# Mutations in a minibinder modelled against a ribonuclease P protein

The target is the ribonuclease P protein component from Betaproteobacteria, part of the enzyme that matures the 5′ ends of tRNAs. The binding site spans a β-sheet and its neighbouring loops and helices, where hydrophobic side chains lie among arginines and lysines. All structures and outcomes here are computed, and none is measured.

Target sequence: MISSKLPRESRLCGAANYTGRFAAKIRSGHFILLSRENSASIGRIGVSLSKKHIPLAVVRNRVRRQVKELFRTSDCLARSEDLVIRATKEIMKADLVAIKLELTQLWSQRKK

Starting binder, 70 residues: GRRVRARLELESGAVVDAVLEYEASDDEEADDEAFVQLLSSVVEQLGPDTELDDELFDQVNDEVDRVLAQ

In silico complex, binder last:
């Protein structure tokens, strides 16, 4: 009788515990794009905006909406990646036109 | 490099403890490195299906700010 098979918990632990770590992939003037491989069959998007950098909620909500629109209209859903867009600098209401262009450009770099 | 301890208590009651290691050559780089490490620790400890929502990001950012201010 051969009993070399690991308990189910050990096999699940080994497979389930192996998730990709996040890494910064692309930096722009106000953002970094982080990514990791996921084990899901669908891409996911997160937006990390700090109240320290962006105190006005209306500005944070506008940036979130722009990122989610780019994600929804791109081919990212077909990839097995988690993406996080993180603001790294102050963004004010007056910046929003330039920020939209910046995000669009950052997103186009990711497609390559 | 620097070594600091970070701790998150999530709404679910789950606790994530992590040791963050980063170079102190630039405050922006240190902030980014700490964020990446802490977020990665969350998904490693809680599993790949962890929801990456605004509240989680707020907690991660707040803890990074706290540990870097030490």

The starting binder presents two helices and their connecting loop. In helix 1, F35, V36, L39 and V43 cover a patch around the target's F22 and L34, while D31 and D32 pair with the target's R86. In helix 2, F57 rests on the sheet and D54 pairs with the target's R64. Each step mutates the current lead, initially this design, and is compared with it.

## Step 1: V43F+D53T

The pair comes out ahead in the prediction and becomes the current lead. In helix 1, V43 reaches only the target's F22 and R36. As the pose shifts, F43 keeps both and extends to the target's L12 and C13, with a backbone hydrogen bond to A15. Loop position 53 has no lasting contact before or after. The larger ring plausibly fills the site better, although neither mutation is tested alone.

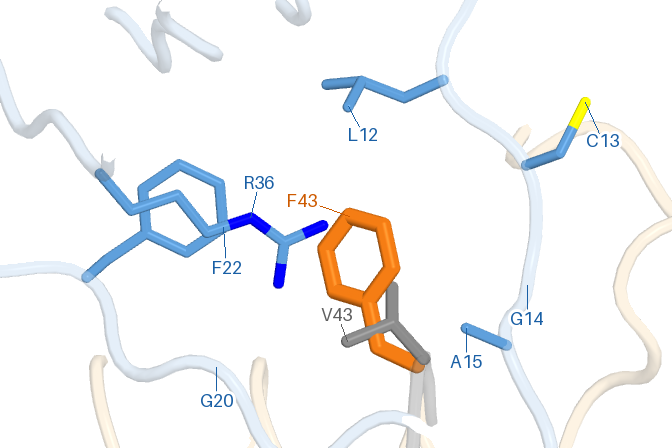
V43F beside target L12, C13, F22 and R36, with the old side chain gray, the new one orange and target residues blue. Only one of the repeated predictions is pictured each time, with dashes for its possible hydrogen bonds; a bond that most other predictions lack is treated as absent in the text.

## Step 2: L46V+E55W

The modelled interface deteriorates, and the pair is dropped. At the end of helix 1, L46 forms a backbone hydrogen bond with the target's A15, whereas V46 lies against G14. In helix 2, E55 gives up a salt bridge to the target's K51, and tryptophan finds no stable partner. Losing these polar links may outweigh the new packing.

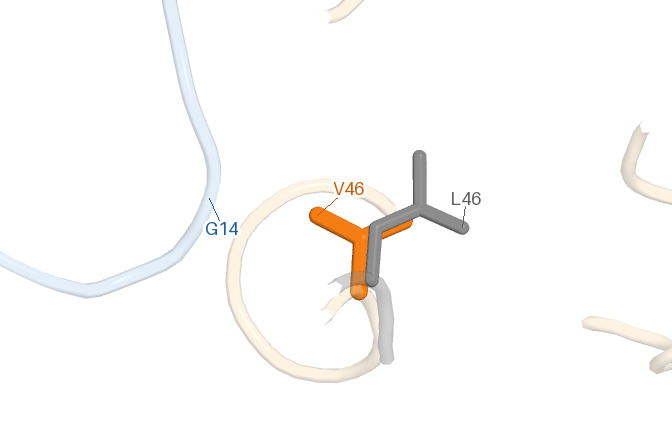
L46V with target G14.

## Step 3: V36L+G47V

This variant falls far behind in the prediction and cannot be placed confidently. In the lead, V36 of helix 1 grazes the target's R21, F22 and L34, and the loop's G47 bonds through its backbone to the target's G14. Valine may restrict a turn that glycine permits, or leucine may crowd the interface.

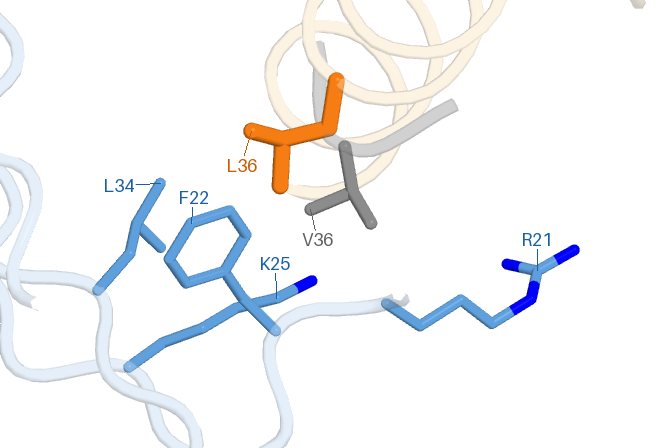
V36L with target R21, F22 and L34.

## Step 4: F43H+P48R

The modelled interface deteriorates sharply. In a shifted pose, H43 hydrogen-bonds to the target's R36 but loses the phenyl ring's contact with L12, C13 and F22. In the loop, R48 reaches the target's T19 and bonds through its backbone to R36 and R44, yet brings positive charge close to R36. Reduced hydrophobic cover and repulsion could both contribute.

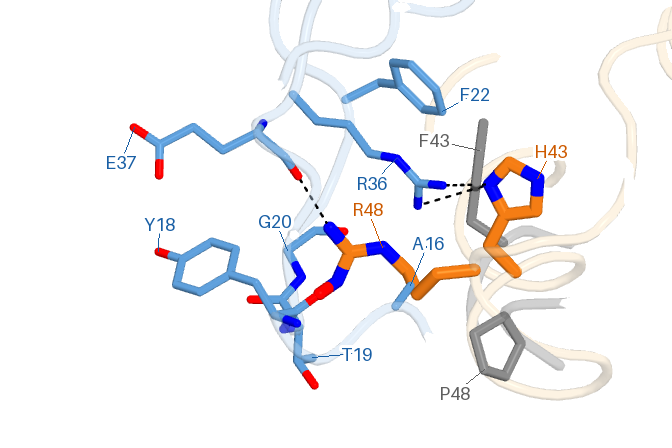
F43H+P48R near target T19, F22 and R36, with the old binder laid onto the new pose.

## Step 5: F43E+P48D

Acids at the same positions leave the design far behind in the prediction, without a reliable pose. Although the target is basic, the binder's F43 covers a partly nonpolar patch, where burying a carboxylate is probably costly. The proline, which only skims target residues C13 to A16, may also help shape the loop.

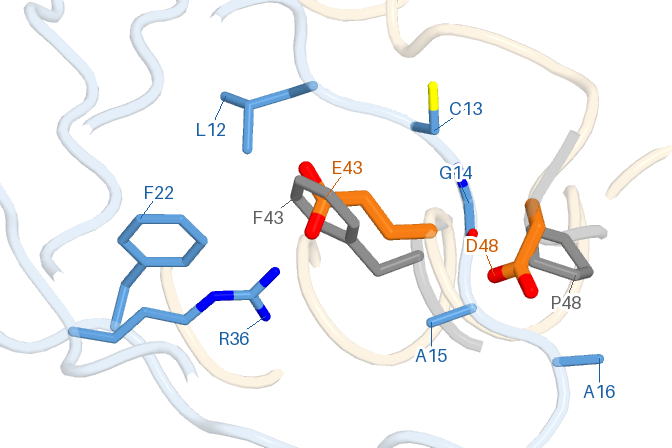
F43E+P48D near target L12, C13, F22 and R36, with the variant laid onto the earlier pose.

## Step 6: D31E+N61D

The modelled interface improves, and this variant becomes the current lead. In helix 1, D31 pairs with the target's R86; the longer E31 instead forms a salt bridge with K52 and a hydrogen bond with H53. In helix 2, D61 turns asparagine's hydrogen bond to the target's R86 into a salt bridge, while bonding to S48 and the L49 backbone. The acids appear to share out the basic partners, though their effects are not separated.

The pose also shifts. The binder's E28 moves from the target's R27 to K89, P48 gains a backbone bond to the target's R36, and F43 now rests on just the target's F22 and R36.

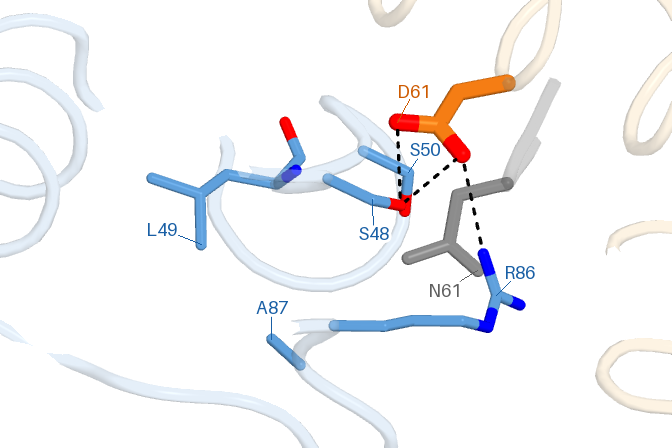
N61D with target S48, L49, S50 and R86.

## Step 7: P48R+E51K

These loop mutations come out behind in the prediction and are discarded. The P48 backbone bonds to the target's R36 and R44, but R48 keeps only the latter link. Binder position 51 hardly reaches R44 as either residue. Extra positive charge probably suits this arginine-rich edge poorly.

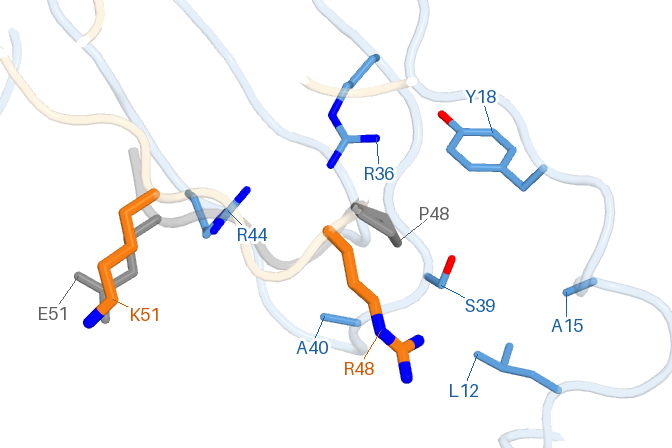
P48R+E51K near target R36, S39 and R44.

## Step 8: S40G+D54E

Here the modelled interface deteriorates markedly. Glycine in helix 1 removes the serine's hydrogen bond to the backbone of the target's F22. In helix 2, D54 bridges the target's R64 and K68, whereas E54 retains only R64 as the pose shifts. The shorter acid seems better spaced for this pair, and glycine may also loosen the helix.

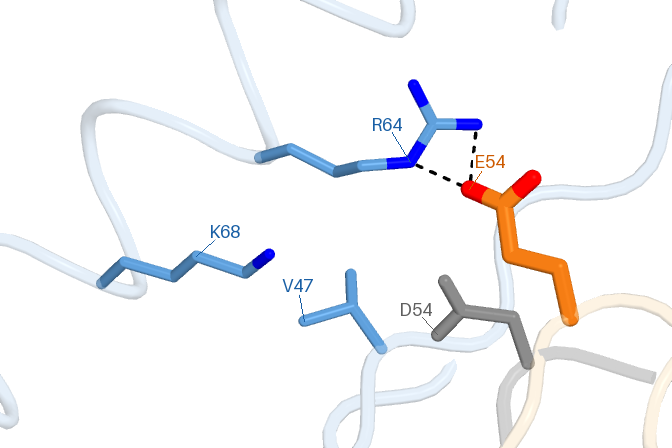
D54E with target V47, R64 and K68.

## Step 9: P48T+D61K

The prediction puts this pair far behind, with no dependable placement. Lysine replaces the acid that pairs with the target's R86, so repulsion is a likely cause. Threonine may additionally disturb the loop backbone that bonds to the target's R36 and R44.

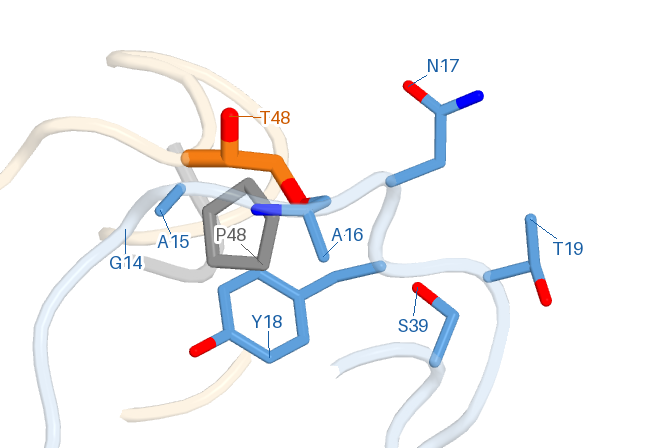
P48T near target A15, A16, T19 and S39.

## Step 10: E31H+F43Y

A large deterioration of the modelled interface follows. H31 hydrogen-bonds to the target's R86 in place of glutamate's links to K52 and H53. Y43 stays on the target's F22 but leaves R36. The lost salt bridge may matter, as may a hydroxyl that the site does not readily accommodate.

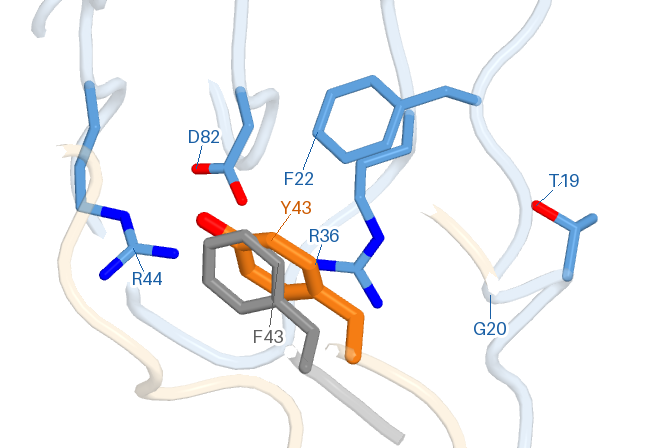
F43Y with target F22, R36, R44 and D82.

## Step 11: L52Y+D54E

The variant comes out far behind in the prediction. In the loop, Y52 keeps leucine's contacts with the target's R44, I45 and D82 and adds G46. E54 again misses the target's K68. That recurring loss points toward aspartate at binder position 54, although the tyrosine's bulk may share responsibility.

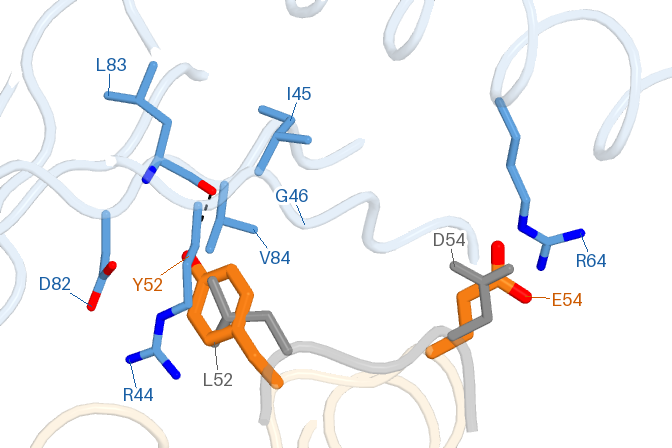
L52Y+D54E with target R44, I45, G46, R64 and D82.

## Step 12: F35L+F43I

With both helix 1 rings replaced, the modelled interface deteriorates greatly. F35 spans the target's L34, S48, V84 and R86, while L35 reaches only R86. I43 holds the target's F22 but not R36. Hydrophobicity alone seems insufficient, as these smaller side chains cover less of the surface.

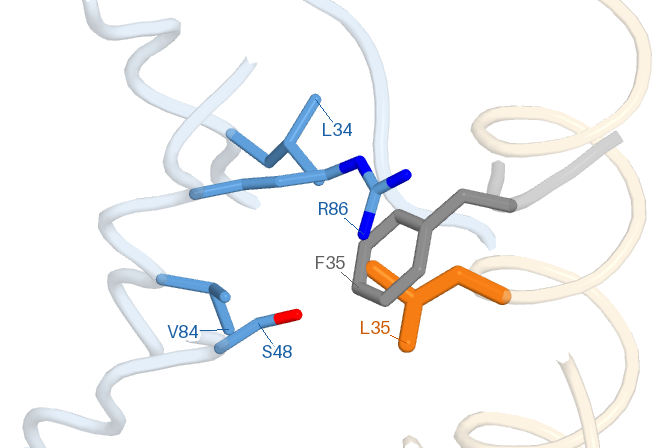
F35L with target L34, S48, V84 and R86.

## Step 13: E31R+F57E

This combination lands far behind in the prediction and yields no trustworthy pose. In helix 2, F57 lies across the target's G46, V47, S48 and V84, an uncharged patch that offers glutamate little compensation for burial. Arginine at binder position 31 would also face the target's K52.

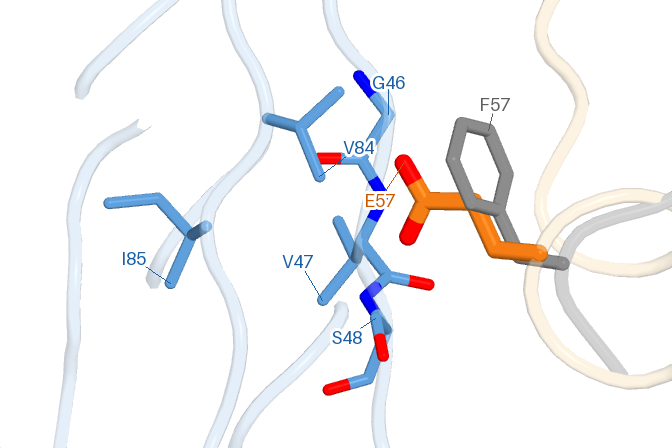
F57E near target G46, V47, S48 and V84, with the variant laid onto the earlier pose.

## Step 14: E31R+F43E

The modelled interface deteriorates severely, and the binder adopts a different pose. R31 leaves the target's K52 and H53 and sits by the like-charged R65, while E43 has no persistent contact. Removing a salt bridge and an aromatic anchor together may leave too little to hold the original arrangement.

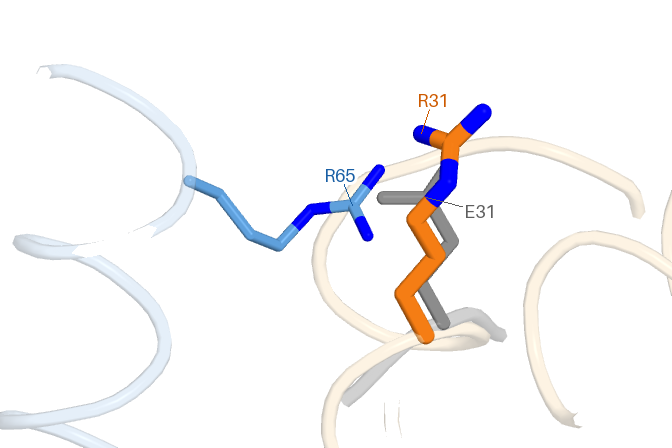
E31R by target R65, with the old binder laid onto the new pose.

## Step 15: L39W+E51I

In the prediction, this design trails far behind. In helix 1, L39 touches the target's F22, but W39 lies on V84 instead; I51 loses a marginal contact with the target's R44. The pose shifts, taking the binder's F35 off the target's L34 and breaking E31's bonds to K52 and H53. The indole may be too bulky here.

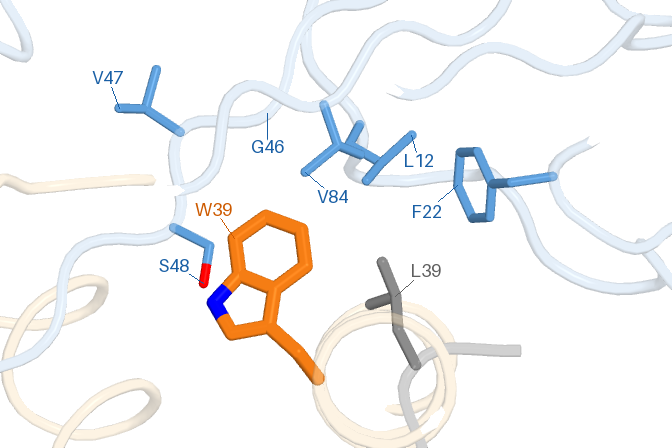
L39W with target F22, S48 and V84.

## Step 16: F35E+F43D

The pair finishes far behind in the prediction, and its placement is uncertain. The rings it removes cover the target's F22, L34 and V84. The nearby target arginines, R36 and R86, apparently cannot compensate for putting charge on that hydrophobic surface.

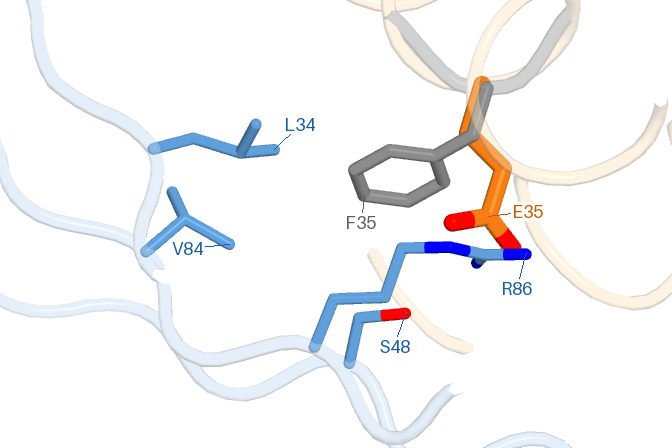
F35E near target L34, V84 and R86, with the variant laid onto the earlier pose.

## Step 17: D49Y+F57H

The modelled interface deteriorates heavily, and no convincing pose emerges. The loop's D49 only brushes the target's S39 and R44, so its contacts explain little. Histidine, smaller and more polar, may be a poor substitute for F57 against the target's V47 and V84.

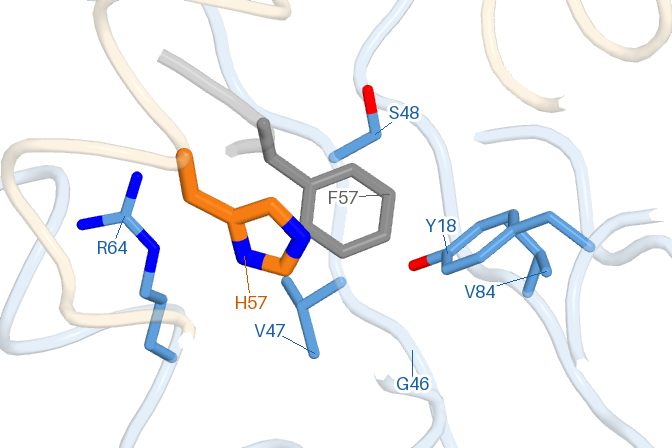
F57H with target G46, V47, S48 and V84.

## Step 18: S40G+D61N

This variant comes out behind in the prediction. G40 again loses the bond to the target's F22 backbone. N61 hydrogen-bonds to the target's R86 and nearby backbone but cannot form a salt bridge. The pose shifts, and the binder's E31 returns from the target's K52 to R86. This supports the idea that D61 frees E31 for K52, though S40G confounds the comparison.

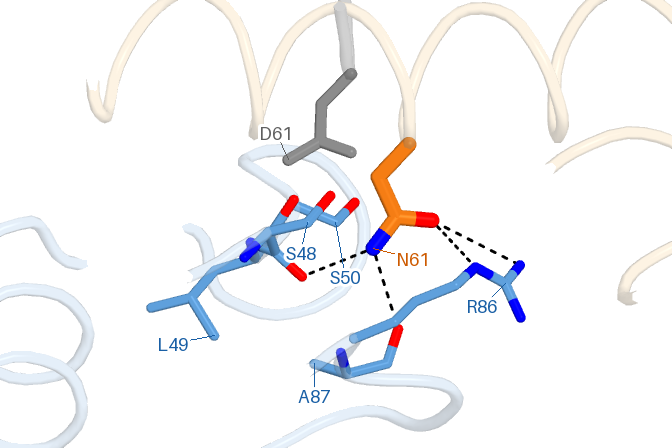
D61N with target S48, L49, R86 and A87.

## Step 19: F43W+D54N

The modelled interface deteriorates substantially. W43 keeps the target's F22 and R36, adds G14 and A15, and hydrogen-bonds to the C13 backbone. Neutral N54, however, loses the salt bridges to the target's R64 and K68, and the shifted pose pulls the binder's F35 off the target's S48 and V84. These losses seem to outweigh the tryptophan's wider reach.

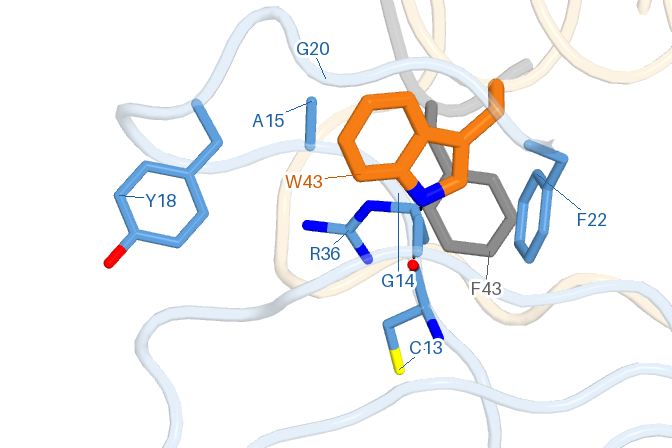
F43W with target C13, G14, A15, F22 and R36.

## The final design

The best design is the lead from step 6, carrying D31E+V43F+D53T+N61D. It comes out far ahead of the start in the prediction, with a confidently modelled interface.

Final sequence: GRRVRARLELESGAVVDAVLEYEASDDEEAEDEAFVQLLSSVFEQLGPDTELTDELFDQVDDEVDRVLAQ

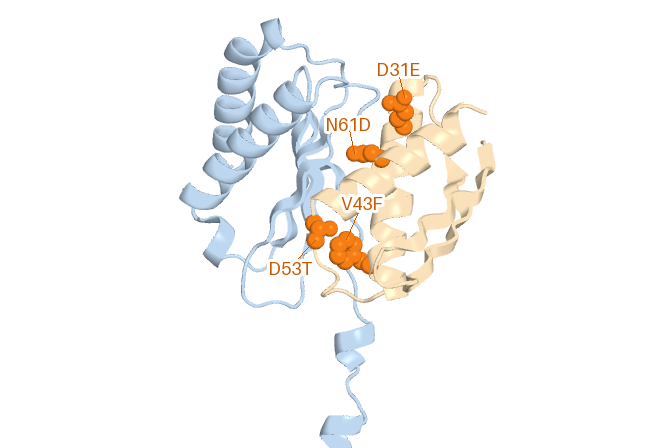
The final complex, with the target pale blue, the binder pale orange and side chains that differ from the start as orange spheres.

## What the target wants from a binder

The predictions favor a hydrophobic centre bordered by acids, although paired mutations leave each position's contribution an inference. Phenylalanine suits binder position 35 over the target's L34 and V84, position 43 against F22 and R36, and position 57 over G46 to S48. The binder's V36, L39 and L52 complete the packing, while S40 and the loop backbone at P48 and T50 supply hydrogen bonds.

Around this centre, the favored binder-to-target pairings are E28 with K89, E31 with K52, D32 with R27 and R86, D54 with R64 and K68, and D61 with R86. Length appears to matter as well as charge, with glutamate preferred at binder position 31 and aspartate at 54.

The predictions argue against adding positive charge at binder positions 31, 48 or 61, making the phenylalanines smaller or polar, and losing the serine at 40. They also caution against extra bulk at 39, 43 or 52, where new contacts accompany losses elsewhere.